The target was a KTSC domain-containing protein from Bacillota.

Target sequence: MNPVRSSHLKAVGYDEESRTMRVEFHNGIYLYFDVPRTVYEGLLRAPSKGRFHAARIKYKYRYQKDTEVYSLIS

Starting nanobody, numbered sequentially along the chain: QVQLAESGGGLVQPGGSLRLSCSASGGINRFPITGWYRQAPGKQRELVASILSFSNPITNYADSVKGRFTISRDNVEKRVYLEMNNLKPEDTAVYYCNAQYSDDNYWGQGTQVTVSS

No experimental measurements were used; all structures and binding effects were computational predictions.

With S55G, in CDR2, the predicted association with the target seemed to hold. The binder's Ser55 had hydrogen-bonded to the backbone of target Met1, whereas glycine only grazed Met1 and Arg22. That bond was apparently dispensable in this setting, but removing it brought no advantage, and the starting design was kept.

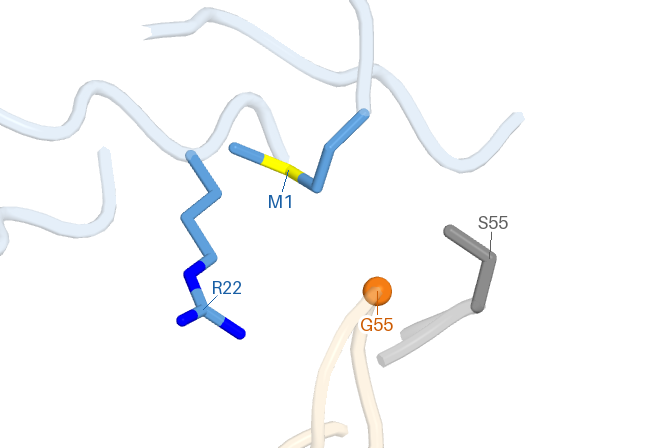
S55G is shown near target Met1 and Arg22, with the old side chain gray, the new one orange and target residues blue. Here and below, any dashes link polar atoms that lie close in one sampled model; the text follows the consensus of the predictions, so the two can differ.

For Y101T, in CDR3, predicted binding was lower. The binder's Tyr101 had lain against target Ser18 and Phe33 and formed hydrogen bonds with Asp34 and the neighboring backbone. Threonine retains a hydroxyl but lacks the ring and its reach. The variant could not be docked reliably and was dropped.

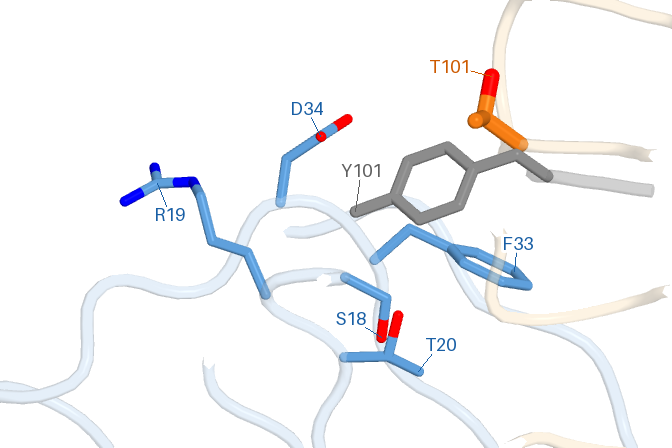
Y101T is shown with target Ser18, Phe33 and Asp34.

Computed affinity also declined with Y101G, which removed the same side chain entirely. Again no dependable pose emerged. The two results suggested that tyrosine's combination of a broad ring and a polar tip helped seat CDR3, and it was retained.

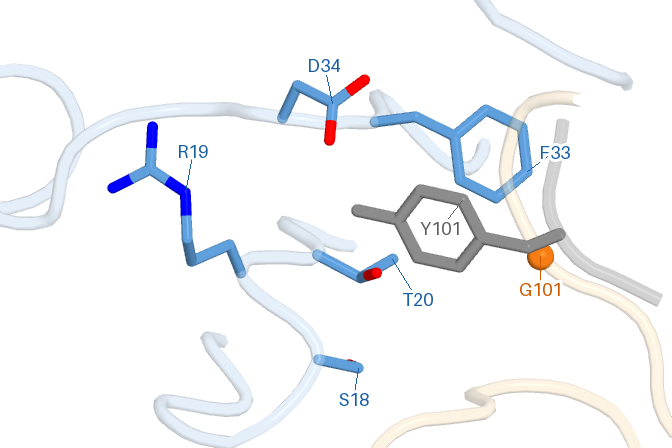
Y101G is shown with target Ser18, Phe33 and Asp34.

With R30Y, in CDR1, the modelled association seemed to deteriorate. The binder's Arg30 had only skirted target Glu17 and Ser18. A positive charge near the glutamate may have helped, but the tyrosine variant's placement was too uncertain to establish a cause. Arginine stayed.

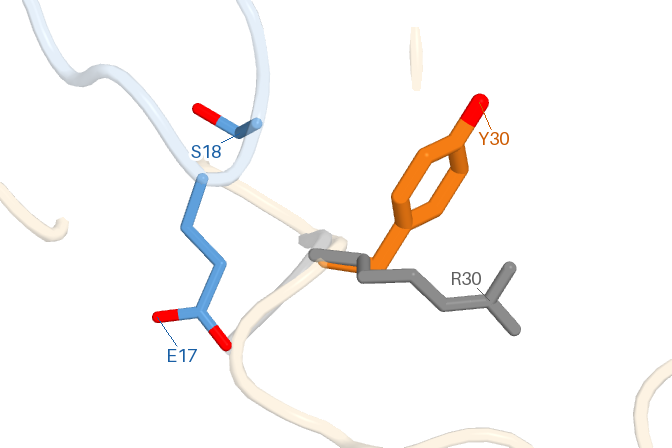
R30Y is shown near target Glu17 and Ser18.

For S102Y/D103Y, in CDR3, predicted binding was much higher. The binder's Ser102 had touched target Phe33, and Asp103 had formed a salt bridge with Arg62. Tyr102 now covered both Phe33 and Arg62 and hydrogen-bonded through its backbone to Gln64. Tyr103 rested against Gln64 and Glu68, with a hydrogen bond to the latter. Aromatic rings can bury the aliphatic stems of polar side chains, and this broader coverage probably outweighed the lost salt bridge. Neither mutation could be credited alone, and the pair became the best design so far.

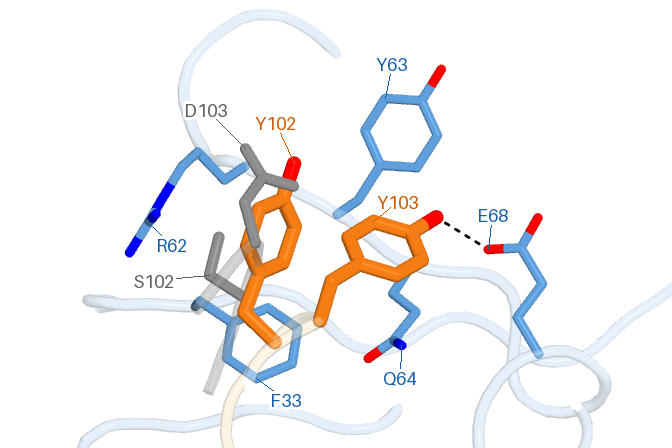
S102Y/D103Y is shown with target Phe33, Arg62, Gln64 and Glu68.

Computed affinity fell with L52I, in CDR2. The binder's Leu52 had made only glancing contact with target Arg22, Asp66 and Tyr70, and isoleucine kept the same slight contact with the last two. Hydrogen bonds from binder Ser53 to target Asp15 and from Ser55 to the backbone of target Tyr14 disappeared. Branching close to the backbone may have disturbed the loop, and leucine was kept.

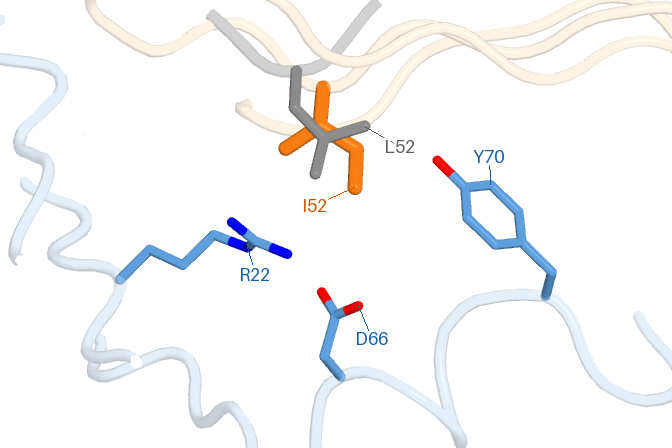
L52I is shown near target Arg22, Asp66 and Tyr70.

With S50T, also in CDR2, the predicted association seemed unchanged. A hydrogen bond from the binder's Ser50 to target Tyr70 gave way to packing between threonine and the same residue. The exchange appeared roughly even and was not carried forward.

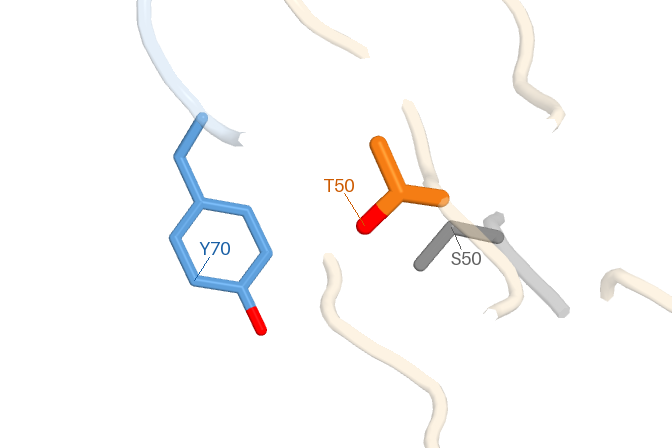
S50T is shown beside target Tyr70.

For Q100V, in CDR3, predicted binding was higher. The binder's Gln100 had by now only brushed target Val69 and Ile73, while valine sat against Ile73. A compact nonpolar group plausibly suited this hydrophobic helical surface better than an amide. Framework Tyr37 of the binder also gained a hydrogen bond to the Ile73 backbone. The variant became the best design so far.

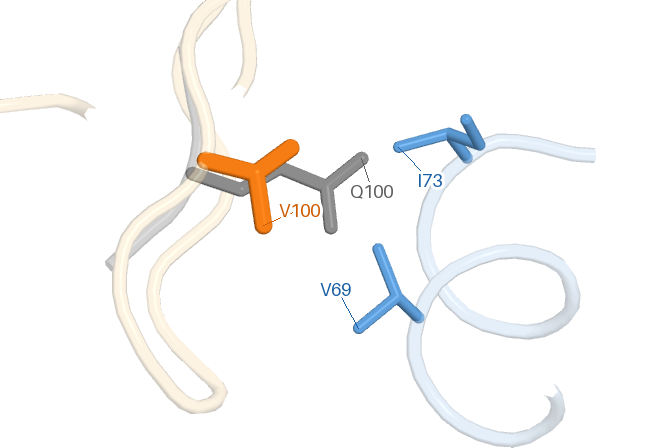
Q100V is shown with target Val69 and Ile73.

Computed affinity dropped sharply with S53K, in CDR2. The binder's Ser53 had lain at the edge of target Asp15, and lysine formed salt bridges with both Asp15 and Glu17. However, binder Pro32, Leu52 and Phe54 lost contact with target Ser18, Arg22 and Met21, respectively. Exposed salt bridges often contribute little, and accommodating the larger residue may have cost more than they returned. Serine stayed.

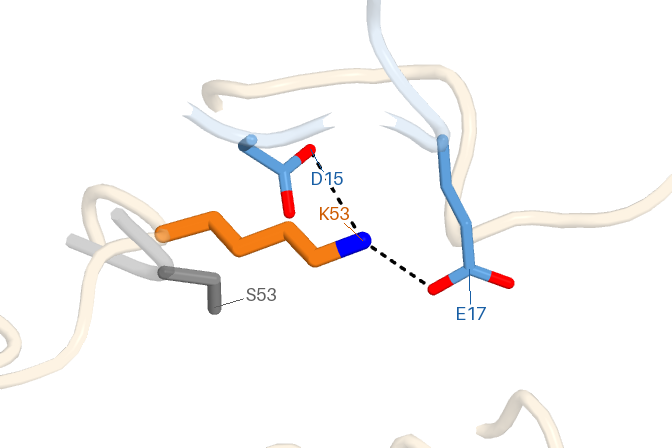
S53K is shown with target Asp15 and Glu17.

With L52S, the modelled association seemed to deteriorate greatly. In the best design so far, binder Leu52 leaned on target Arg22, but serine found no lasting partner. Binder Ser55 also lost its hydrogen bonds to the backbone of target Tyr14. Position 52 appeared to need nonpolar bulk, and the mutation was rejected.

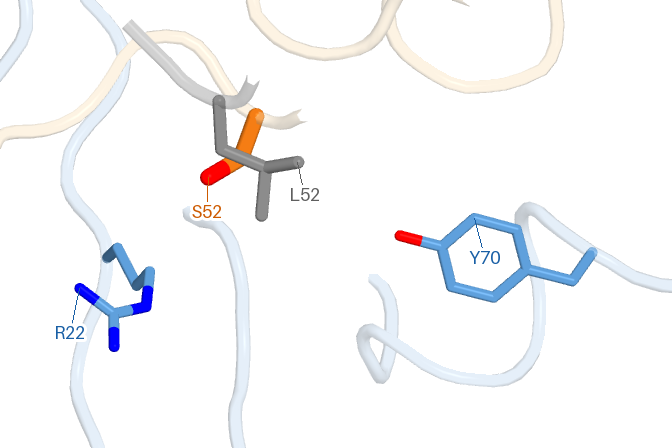
L52S is shown near target Arg22 and Tyr70.

For I58V, in CDR2, predicted binding was much lower. The binder's Ile58 had rested against target Met1, while the shorter valine scarcely reached Met1 or Arg22. The backbone hydrogen bond between binder Ser55 and Met1 was also lost. Isoleucine may have steadied the target's N-terminus, although these small changes did not fully explain so large a decline. It was retained.

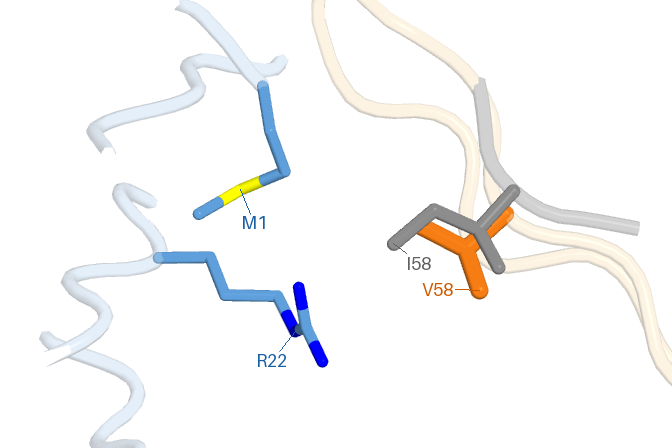
I58V is shown near target Met1 and Arg22.

Computed affinity declined steeply with F54N, in CDR2. The binder's Phe54 had spread across the target's sheet, touching Gly13, Tyr14, Asp15, Thr20, Met21, Arg22 and Leu31. Asparagine kept only Arg22. Because Gly13 has no side chain, it probably left a shallow hollow that a flat ring could fill and a small amide could not. Phenylalanine was kept.

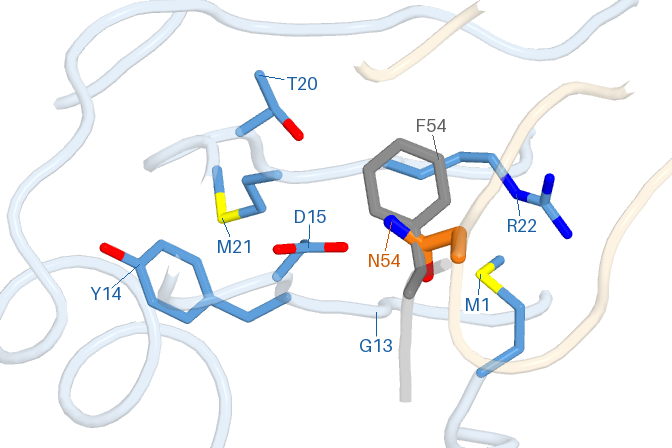
F54N is shown with target Gly13, Tyr14, Asp15, Thr20 and Arg22.

With S55G/Y101K, spanning CDR2 and CDR3, the predicted association seemed to weaken. The binder's Ser55 had been hydrogen-bonded to the backbones of target Met1 and Tyr14, and glycine merely grazed Tyr14. Lys101 preserved tyrosine's contact with target Phe33 and replaced its hydrogen bond to Asp34 with a salt bridge. S55G had been neutral earlier, but before the Tyr14 bonds existed, so either mutation could have been responsible. Neither was adopted.

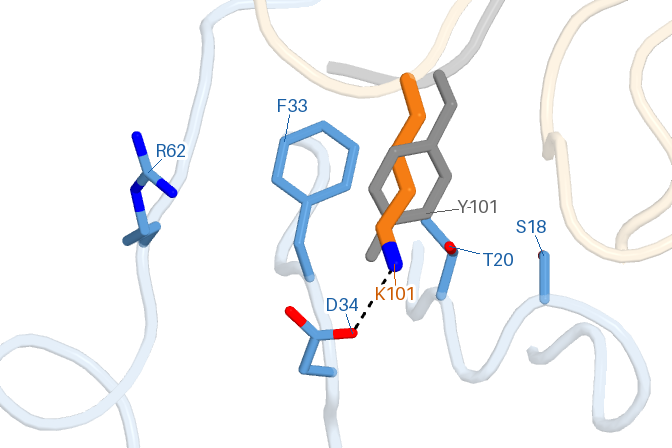
Y101K is shown with target Phe33 and Asp34.

For L52F, predicted binding was higher. Where the binder's leucine had touched target Arg22, phenylalanine lay against Val69 and Tyr70 on the target's helix. The larger ring apparently reached a hydrophobic surface that leucine, isoleucine and serine had left poorly covered. This became the best design so far.

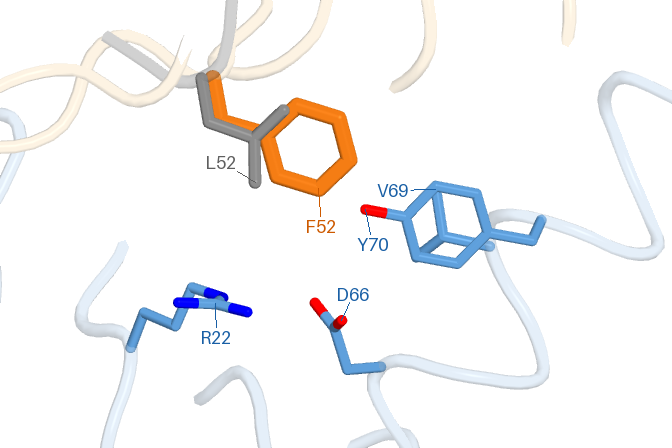
L52F is shown with target Arg22, Val69 and Tyr70.

Computed affinity fell far with F54L/S55V, in CDR2. The binder's Leu54 touched target Met1, Gly13 and Tyr14 but gave up phenylalanine's contacts with Asp15, Thr20, Arg22 and Leu31. Val55 lost serine's hydrogen bonds to the Met1 and Tyr14 backbones. Binder Phe52 also left target Tyr70, and framework Arg73 lost a salt bridge to target Asp15. The result was consistent with a need for the ring at position 54, though it did not separate the mutations. Both were discarded.

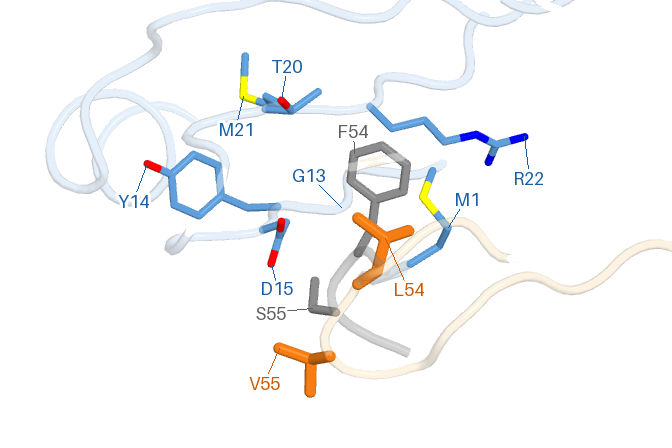
F54L/S55V is shown with target Met1, Gly13, Tyr14, Thr20 and Arg22.

With F52W, the modelled association seemed to improve. The binder's tryptophan kept phenylalanine's contacts with target Val69 and Tyr70 and added Leu31 and Asp66. Its wider ring system thus spanned sheet and helix, probably filling the space between them more completely. Binder Ile58 also met target Arg22, and framework Trp107 met Ile73. The variant became the best design so far.

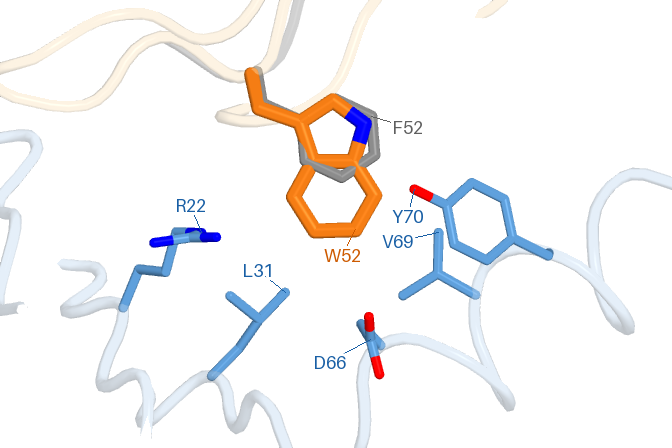
F52W is shown with target Leu31, Asp66, Val69 and Tyr70.

For P32T, in CDR1, predicted binding was lower. The binder's Pro32 had nestled against target Ser18 and Thr20. Threonine hydrogen-bonded to both and touched Asp15, but binder Phe54 lost contact with Asp15, and Ser55 lost a bond to the backbone of target Tyr14. Proline's rigidity may have been worth more than the new polar contacts, and it was retained.

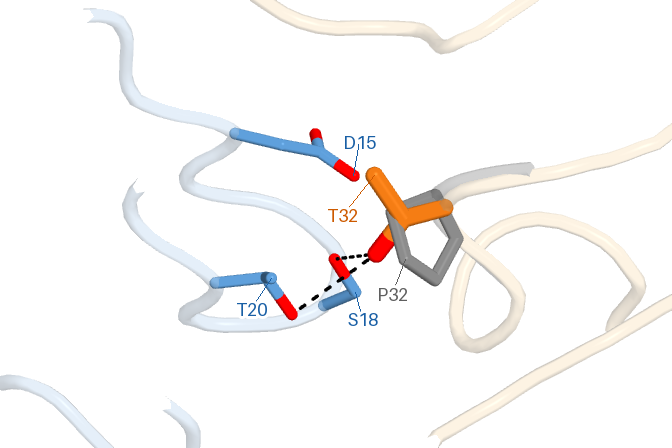
P32T is shown with target Asp15, Ser18 and Thr20.

Computed affinity declined with S53T, in CDR2. Like the binder's Ser53, threonine lay at the fringe of target Asp15, and it also brushed Tyr14. Meanwhile, binder Trp52 lost target Leu31, Phe54 lost Asp15, and Asn29 lost its hydrogen bond to Glu17. As with lysine, a larger residue between positions 52 and 54 seemed to unsettle its neighbors, so serine stayed.

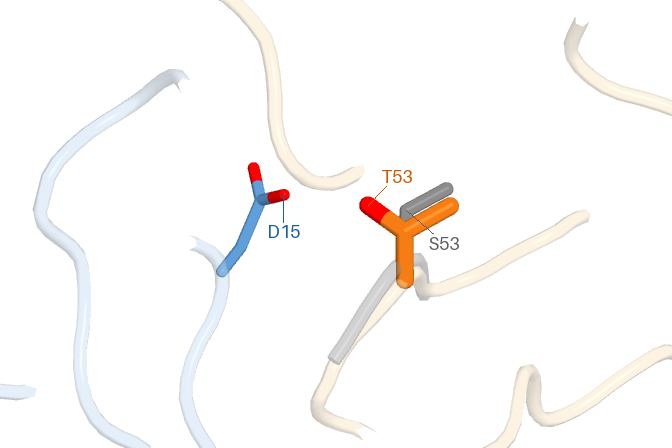
S53T is shown beside target Asp15.

The best design overall carried L52W/Q100V/S102Y/D103Y. It had a confidently modelled interface and was predicted to bind far better than the starting nanobody.

Final sequence: QVQLAESGGGLVQPGGSLRLSCSASGGINRFPITGWYRQAPGKQRELVASIWSFSNPITNYADSVKGRFTISRDNVEKRVYLEMNNLKPEDTAVYYCNAVYYYDNYWGQGTQVTVSS

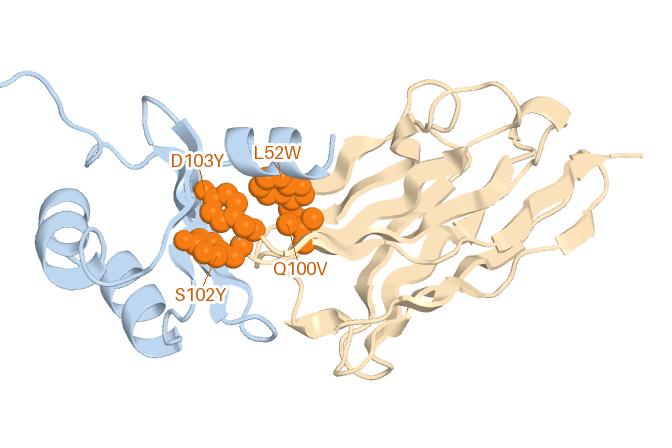
The final complex is shown with the target pale blue, the binder pale orange and the side chains that differ from the start as orange spheres.

For this target, the predictions favored an interface carried by aromatic side chains. In the binder's CDR2, Phe54 covered the target's sheet around Gly13, Thr20 and Arg22, while a large ring at position 52, preferably tryptophan, linked Leu31 to Val69 and Tyr70. In CDR3, Tyr101 engaged target Phe33 and Asp34, the Tyr102 and Tyr103 pair extended the interface across Arg62, Gln64 and Glu68, and a small hydrophobic residue at position 100 suited Ile73.

Around these anchors, the predictions favored keeping binder Arg30, Pro32, Ser53 and Ile58, while position 50 accepted serine or threonine. Ser55, which came to bond with the target's Tyr14 backbone, was the safer choice at its position. The changes to avoid were shrinking the aromatic anchors, enlarging position 53, and adding salt bridges or hydrogen bonds at the expense of neighboring packing.